Side-chain changes in a minibinder against a WYL domain-containing protein

The target is a WYL domain-containing protein from unclassified Caudoviricetes, or possibly one domain of it.

Target sequence: MNKELNLPVFNYKNEFSVRQVQPVSLEYKHSDYHGKCWHLSGYDFNKESIRDFEFDKVIRGVVHFTLETLGENPHSSKVDGIMNKLKEMSDVKS

Starting binder sequence: SRKERLRRLLEEAVRRLRRSANDPSVSALDVMLQVVLVMMIALKYFPDAPPEDMFELMDLFFKASPAIADSGGRPERYREPVLRFIEQVERMLQ

Modelled complex:
């Protein structure tokens, strides 16, 4: 598995970047949030280190970037609202 | 079962996305949100998928996402990457 991924992510300062990441492993495990999600562990060529990416956070970065690029206001409350709706639509209820 | 309901949800989301990708009246933002929705359901439905399948799915998601974001709203700019993403999900459902 030598395929590099280009991850659109935001850092803790809300600065956008595309990270070149060489995947090392994928694991479906508990996160710091409630429940299980996929984690990508990979070598981040920009940081020169192994980084762990919760895929739900990467997906949030994708939604934010798309809103911004298409001329929508990507204020965090709007992105959170969209993400919450998508999470609800992606889940099954008993 | 939960697995069976997730499968039906994923199949329905894929069918809707395929229709939307071929319908120029559907906005690029709506197509992106459907791509994200399909990905979110797939991540829940495939916790035991072979790593190669999950890496390919992630690669195709990250090719479709920027194609939509950078499209200027023009469907011809993102249709093929979106269809390749759909095809990978369909292959994994078989």
């Amino acid at each position: 598995m030598n395929k590099e991924l280009n991850l659109p992510v935001f850092n803790y300062k809300n600065e956008f970047s595309v990270r070149q990441v060489q995947p090392v492993s994928l694991e479906y495990k508990h996160s710091d949030y409630h429940g299980k999600c996929w984690h990508l562990s990979g070598y981040d060529f920009n940081k020169e280190s192994i980084r762990d990416f919760e895929f739900d956070k990467v997906i949030r970065g994708v939604v934010h970037f798309t809103l911004e690029t298409l001329g929508e206001n990507p204020h965090s409350s709007k992105v959170d609202g969209i993400m919450n709706k998508l999470k609800e639509m992606s889940d099954v209820k008993s | 079962s939960r697995k069976e309901r997730l499968r039906r949800l994923l199949e329905e989301a894929v069918r809707r996305l395929r229709r939307s990708a071929n319908d120029p009246s559907v906005s690029a933002l709506d197509v992106m949100l459907q791509v994200v929705l399909v990905m979110m359901i797939a991540l829940k439905y495939f916790p035991d998928a072979p790593p190669e399948d999950m890496f390919e799915l992630m690669d195709l998601f990250f090719k479709a996402s920027p194609a939509i974001a950078d499209s200027g709203g023009r469907p011809e700019r993102y249709r093929e990457p979106v269809l390749r993403f759909i095809e990978q999900v369909e292959r994994m459902l078989q």

All structures and effects on binding here are computed rather than measured, reflecting how a predictive model judges the interface.

The first step is Phe55→Trp in the binder's third helix, where the phenylalanine rests against target Pro23 and Leu26. The calculation favors the mutation, which gives a new running best. The indole keeps those partners and adds target Val24, Ser25 and Leu40, so broader coverage probably explains the gain.

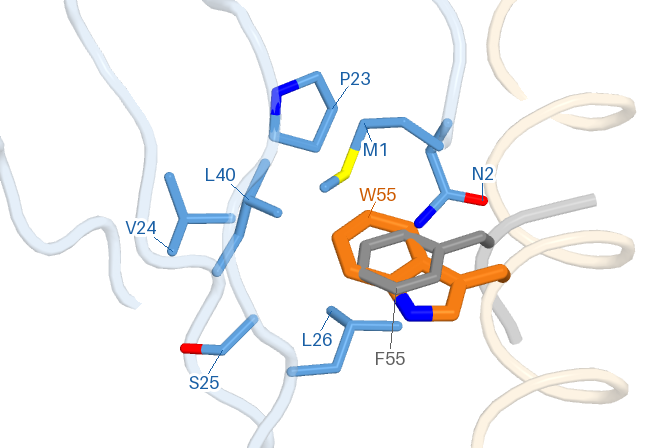
Phe55→Trp, with the old side chain gray, the new one orange, and target residues including Pro23, Leu26 and Leu40 blue. Here and below, any dashes link polar atoms that lie close in one sampled model; only those that persist from model to model count as bonds in the text.

Leu29→Ala + Phe46→Leu alters a second-helix leucine touching target Leu67 and a loop residue grazing target Trp38. The pair is strongly disfavored. Ala29 meets target Glu72 instead, Leu46 remains peripheral, and the binder's first helix loses contacts with target Val92. Lost nonpolar packing may shift the binder, though neither mutation is tested alone.

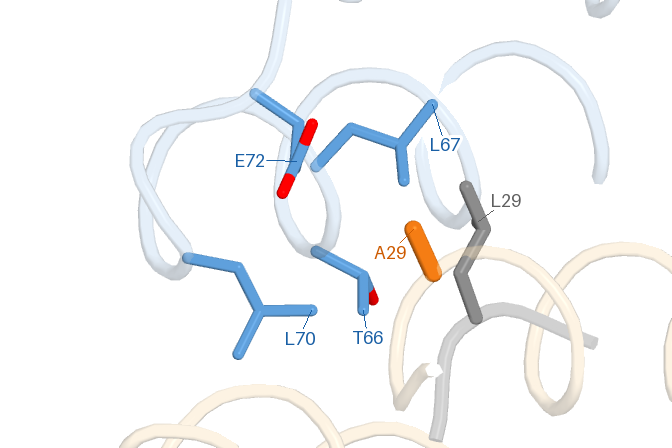
Leu29→Ala beside target Leu67, Leu70 and Glu72.

In Arg5→Gly + Ile68→Leu, the arginine lies against target Val92 and hydrogen-bonds to the Lys93 backbone, while the isoleucine skims target Leu70. The calculation shows no clear preference. Gly5 largely gives up the arginine's contacts and Leu68 stays marginal, suggesting that neither position is essential.

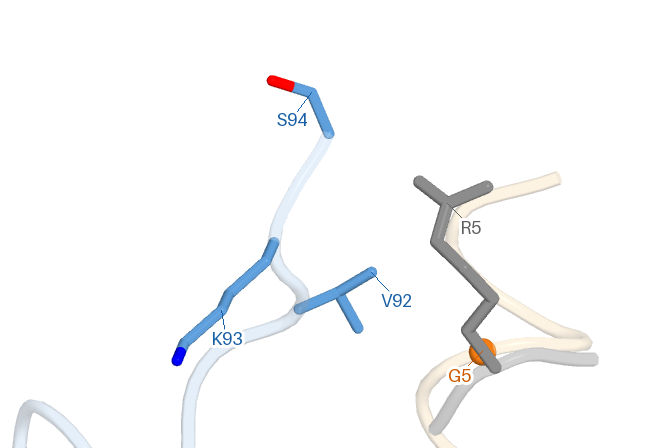
Arg5→Gly near target Val92, Lys93 and Ser94.

Pro51→Gln replaces a third-helix residue with no lasting target contact. The result is essentially unchanged. Glutamine only brushes target Leu26 and Trp38, probably too lightly to matter.

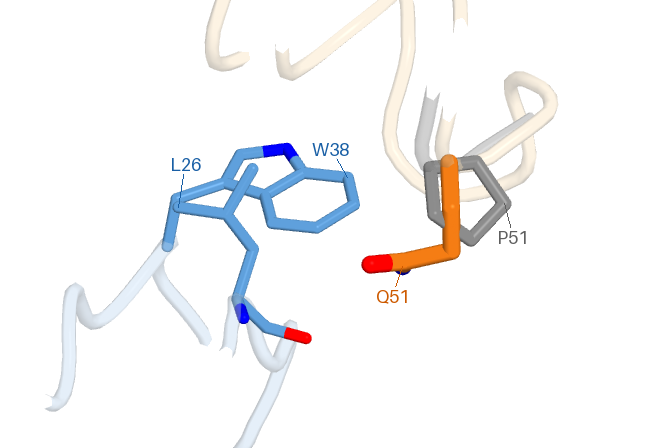
Pro51→Gln with target Leu26 and Trp38.

Arg2→Leu + Leu37→Phe changes residues touching target Val92 and the target's Met89–Ser90 stretch, respectively. This step is disfavored. Leu2 retains its partner and Phe37 adds target Leu86, but binder Met40 leaves target Ser90. The ring may crowd its neighbors, or the lost charge may matter.

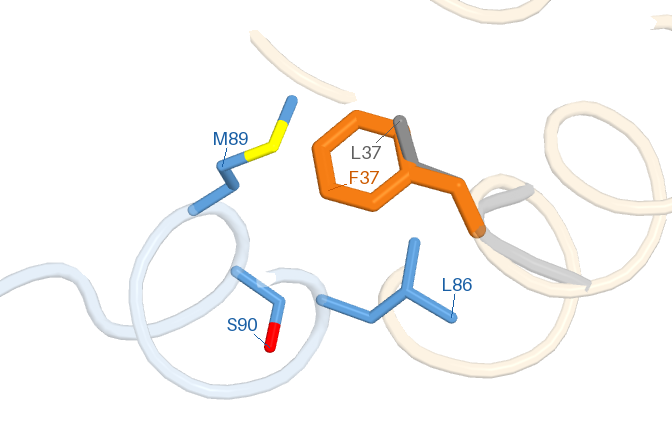
Leu37→Phe against target Leu86, Met89 and Ser90.

Ile41→Ser + Phe46→Val shrinks a residue lying against target Ser90 and another at the edge of target Trp38. The calculation is indifferent. Both replacements make only glancing contact, and binder Lys44 loses its bond to the target Ser90 backbone, which appears dispensable here.

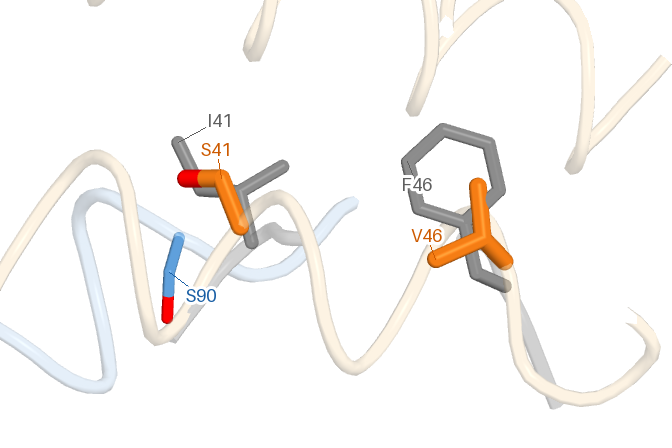
Ile41→Ser + Phe46→Val, shown with target Ser90.

Lys44→Tyr replaces the second-helix lysine that hydrogen-bonds to both the side chain and the backbone of target Ser90. The calculation disfavors it. Tyrosine bonds to target Asp56 instead and touches Val92, from which binder Arg2 and Arg5 withdraw. The new bond apparently cannot make up for the lost hold on Ser90 and the target's tail.

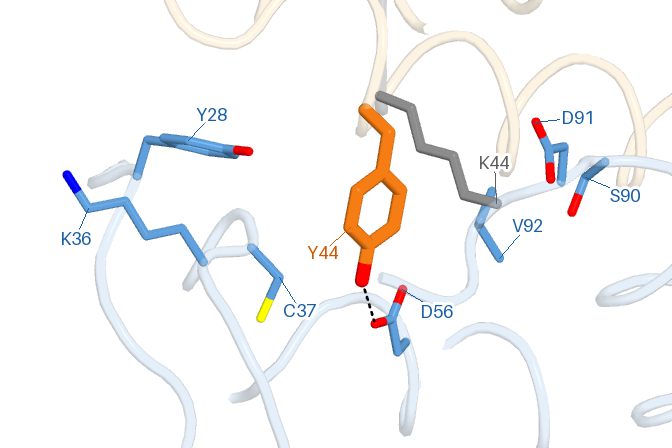
Lys44→Tyr among target Asp56, Ser90 and Val92.

Leu37→Tyr + Lys44→His changes that lysine together with the leucine against target Met89 and Ser90. The combination is strongly disfavored. Tyr37 gains a bond to the target Met89 backbone, while His44 turns to target Asp56. Abandoning Ser90 is again a plausible cost, perhaps compounded by aromatic bulk at binder position 37.

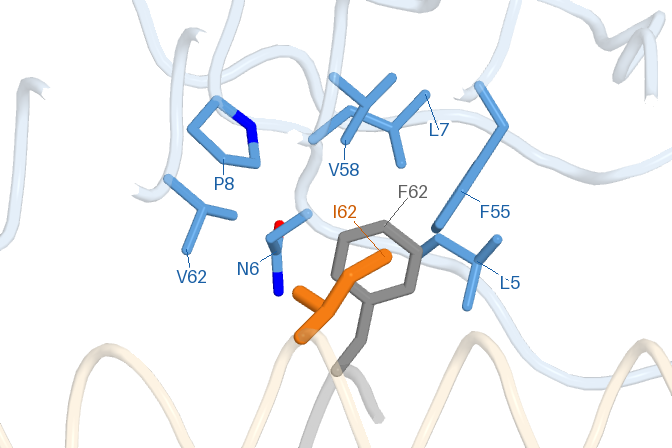
Leu37→Tyr beside target Leu86, Met89 and Ser90.

Lys44→Met + Pro51→Val replaces the same hydrogen-bonding lysine and the proline that lacks a target partner. The calculation disfavors the pair. Val51 grazes target Leu26. Met44 still touches target Ser90 but cannot donate a hydrogen bond, suggesting that length alone is insufficient.

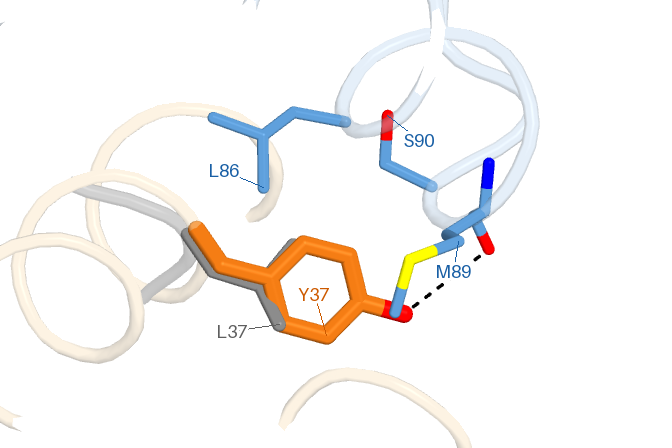
Lys44→Met near target Lys87, Ser90 and Asp91.

Arg5→Gln + Lys44→Arg exchanges residues bonded to the target's Lys93 backbone and Ser90, respectively. It is neither favored nor disfavored. Gln5 stays against target Val92, while Arg44 bonds to target Ser90 and forms a salt bridge with Asp91. A long, positively charged donor seems to preserve lysine's role.

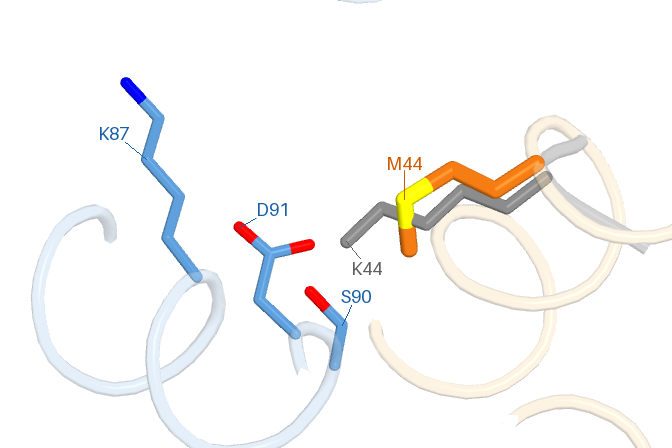
Lys44→Met with target Lys87, Ser90 and Asp91.



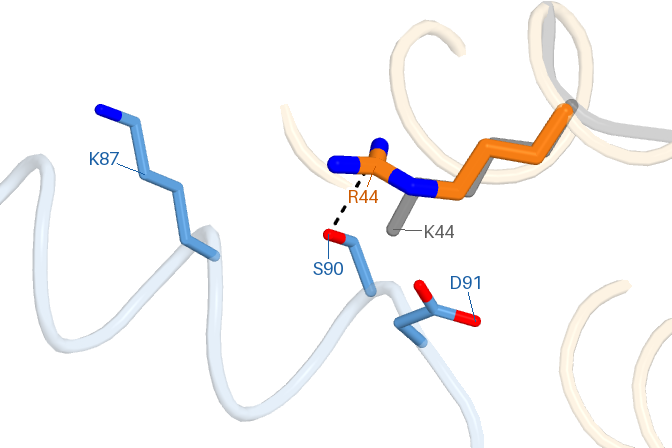
Lys44→Arg near target Lys87, Ser90 and Asp91.

The running best still carries only Phe55→Trp when Met32→Phe + Phe62→Leu is tried. The methionine contacts target Val62 and Thr66, and the phenylalanine contacts target Leu5, Leu7, Phe55 and Val58. The calculation favors the pair, and both mutations are kept. Phe32 adds target Val63, Leu62 retains target Leu5 and Phe55, and binder Phe46 gains a backbone hydrogen bond to target Trp38. Redistributing bulk between the helices may seat the binder better, though the contributions cannot be separated.

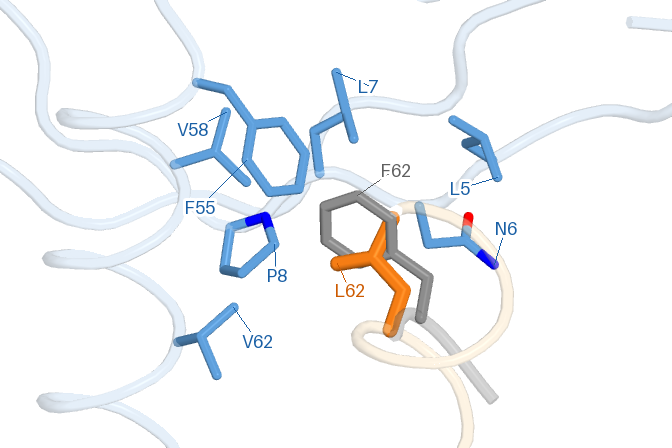
Phe62→Leu among target Leu5, Leu7, Phe55 and Val58.

Ala49→Arg + Ala69→Pro alters a loop residue skimming target Trp38 and a third-helix residue against target Thr66 and Thr69. This step is disfavored. Arg49 stays peripheral and Pro69 adds target Leu70, but binder Met40 loses target Met83. Proline may strain the helix, since it lacks a backbone amide hydrogen.

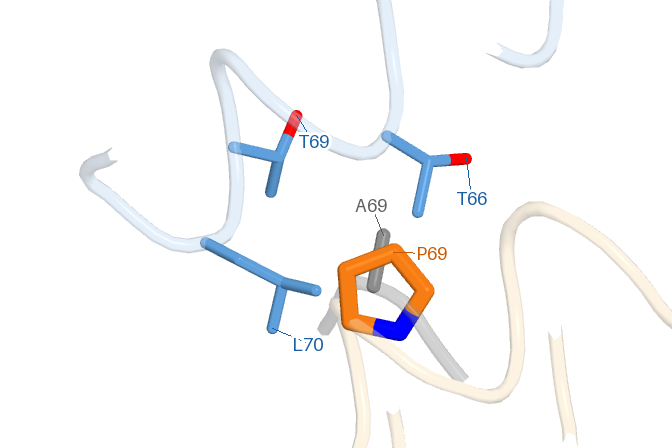
Ala69→Pro beside target Thr66, Thr69 and Leu70.

Trp55→Phe + Lys63→Arg reverts the tryptophan, now touching target Met1, Leu5, Pro23, Leu26 and Leu40, and replaces a lysine near target Lys3. Favored by the calculation, this becomes the running best. Binder Phe55 contacts target Met1, Lys3, Leu5 and Pro23, while Arg63 still faces a like charge. The contacts do not explain the gain, though the preferred ring may depend on the mutations at binder positions 32 and 62.

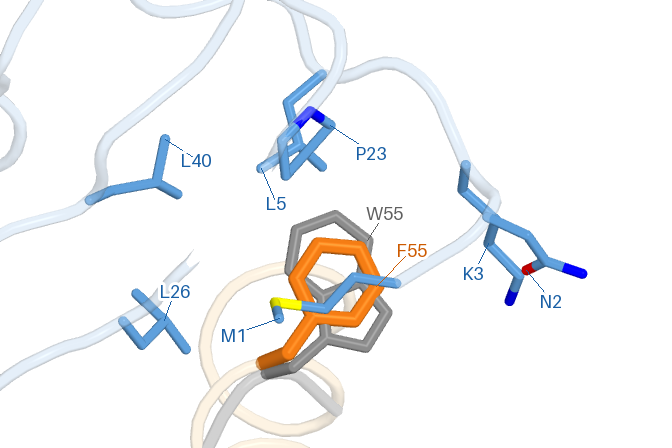
Trp55→Phe with target Met1, Lys3, Leu5 and Pro23.

Leu6→Lys + Leu62→Phe changes one leucine against target Val92 and another against target Leu5 and Phe55. The calculation strongly disfavors it. Phe62 reaches further across the target and Lys6 keeps its partner, but binder Arg2, Arg5 and Lys44 lose polar links to the target's C-terminal region. The added charge may unsettle the first helix, or the restored ring may fit poorly alongside binder Phe32.

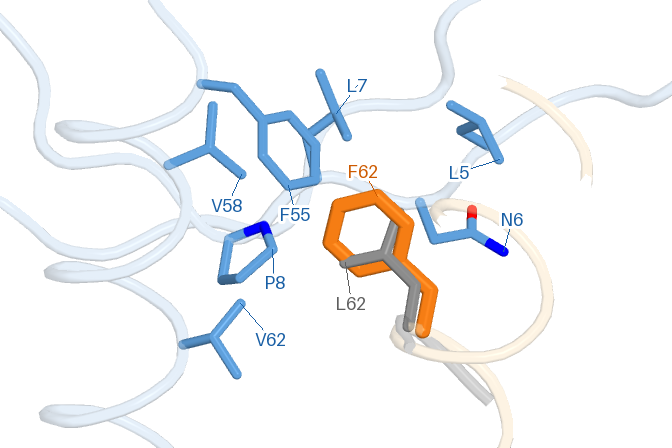
Leu62→Phe among target Leu5, Leu7, Phe55 and Val62.

Val36→Ile + Leu37→Ile modifies a valine touching target Val63 and Leu86 and a leucine touching target Met89 and Ser90. The calculation registers little change. Ile36 adds target Ile59, and Ile37 trades target Ser90 for Leu86. Similar aliphatic side chains appear interchangeable here.

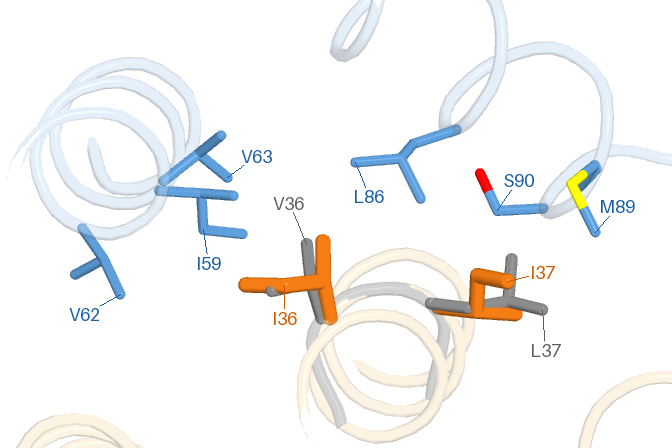
Val36→Ile + Leu37→Ile against target Ile59, Val63, Leu86 and Met89.

Leu9→Glu + Phe55→Tyr replaces a leucine against target Ser90 and the ring beside the target's N-terminus and Pro23. The pair is disfavored. Tyr55 bonds to the target Leu26 backbone, but Glu9 disengages, and the binder loses its Arg2 salt bridge to target Asp91 and its Phe46 bond to target Trp38. An acid near Asp91 may be repelled, although the repositioned ring could also contribute.

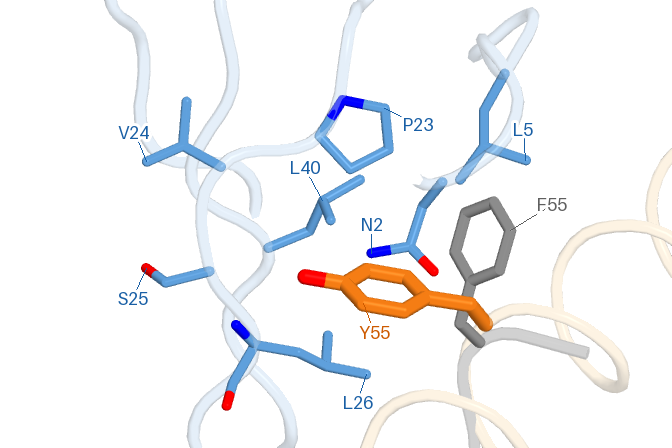
Phe55→Tyr near target Asn2, Pro23, Leu26 and Leu40.

The best design overall carries Met32→Phe + Phe62→Leu + Lys63→Arg. It is strongly favored over the start, and its interface is predicted with confidence.

Final binder sequence: SRKERLRRLLEEAVRRLRRSANDPSVSALDVFLQVVLVMMIALKYFPDAPPEDMFELMDLFLRASPAIADSGGRPERYREPVLRFIEQVERMLQ

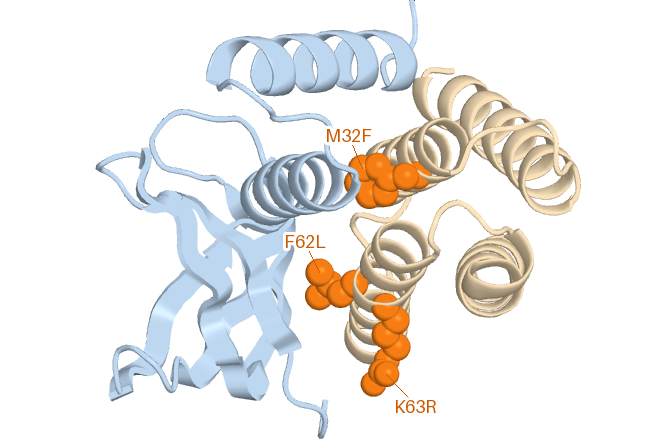
The final complex, with the target pale blue, the binder pale orange, and side chains that differ from the start as orange spheres.

The predictions favor a largely nonpolar face on the binder's second and third helices. Binder Phe32, Val36, Met40 and Phe61 cover target Ile59, Val62, Val63 and Leu86, while binder Leu43, Met58 and Leu62 gather around target Phe55. Phenylalanine at binder position 32 is favored together with leucine at 62, position 37 suits an aliphatic residue, and position 55 takes phenylalanine or tryptophan, apparently depending on context. The clearest polar preference is lysine or arginine at binder position 44, hydrogen-bonded to target Ser90.

The predictions argue against losing that bond. With less certainty, because these mutations come in pairs, they also argue against alanine at binder position 29, aromatics at 37, proline at 69, and charges replacing binder Leu6 or Leu9.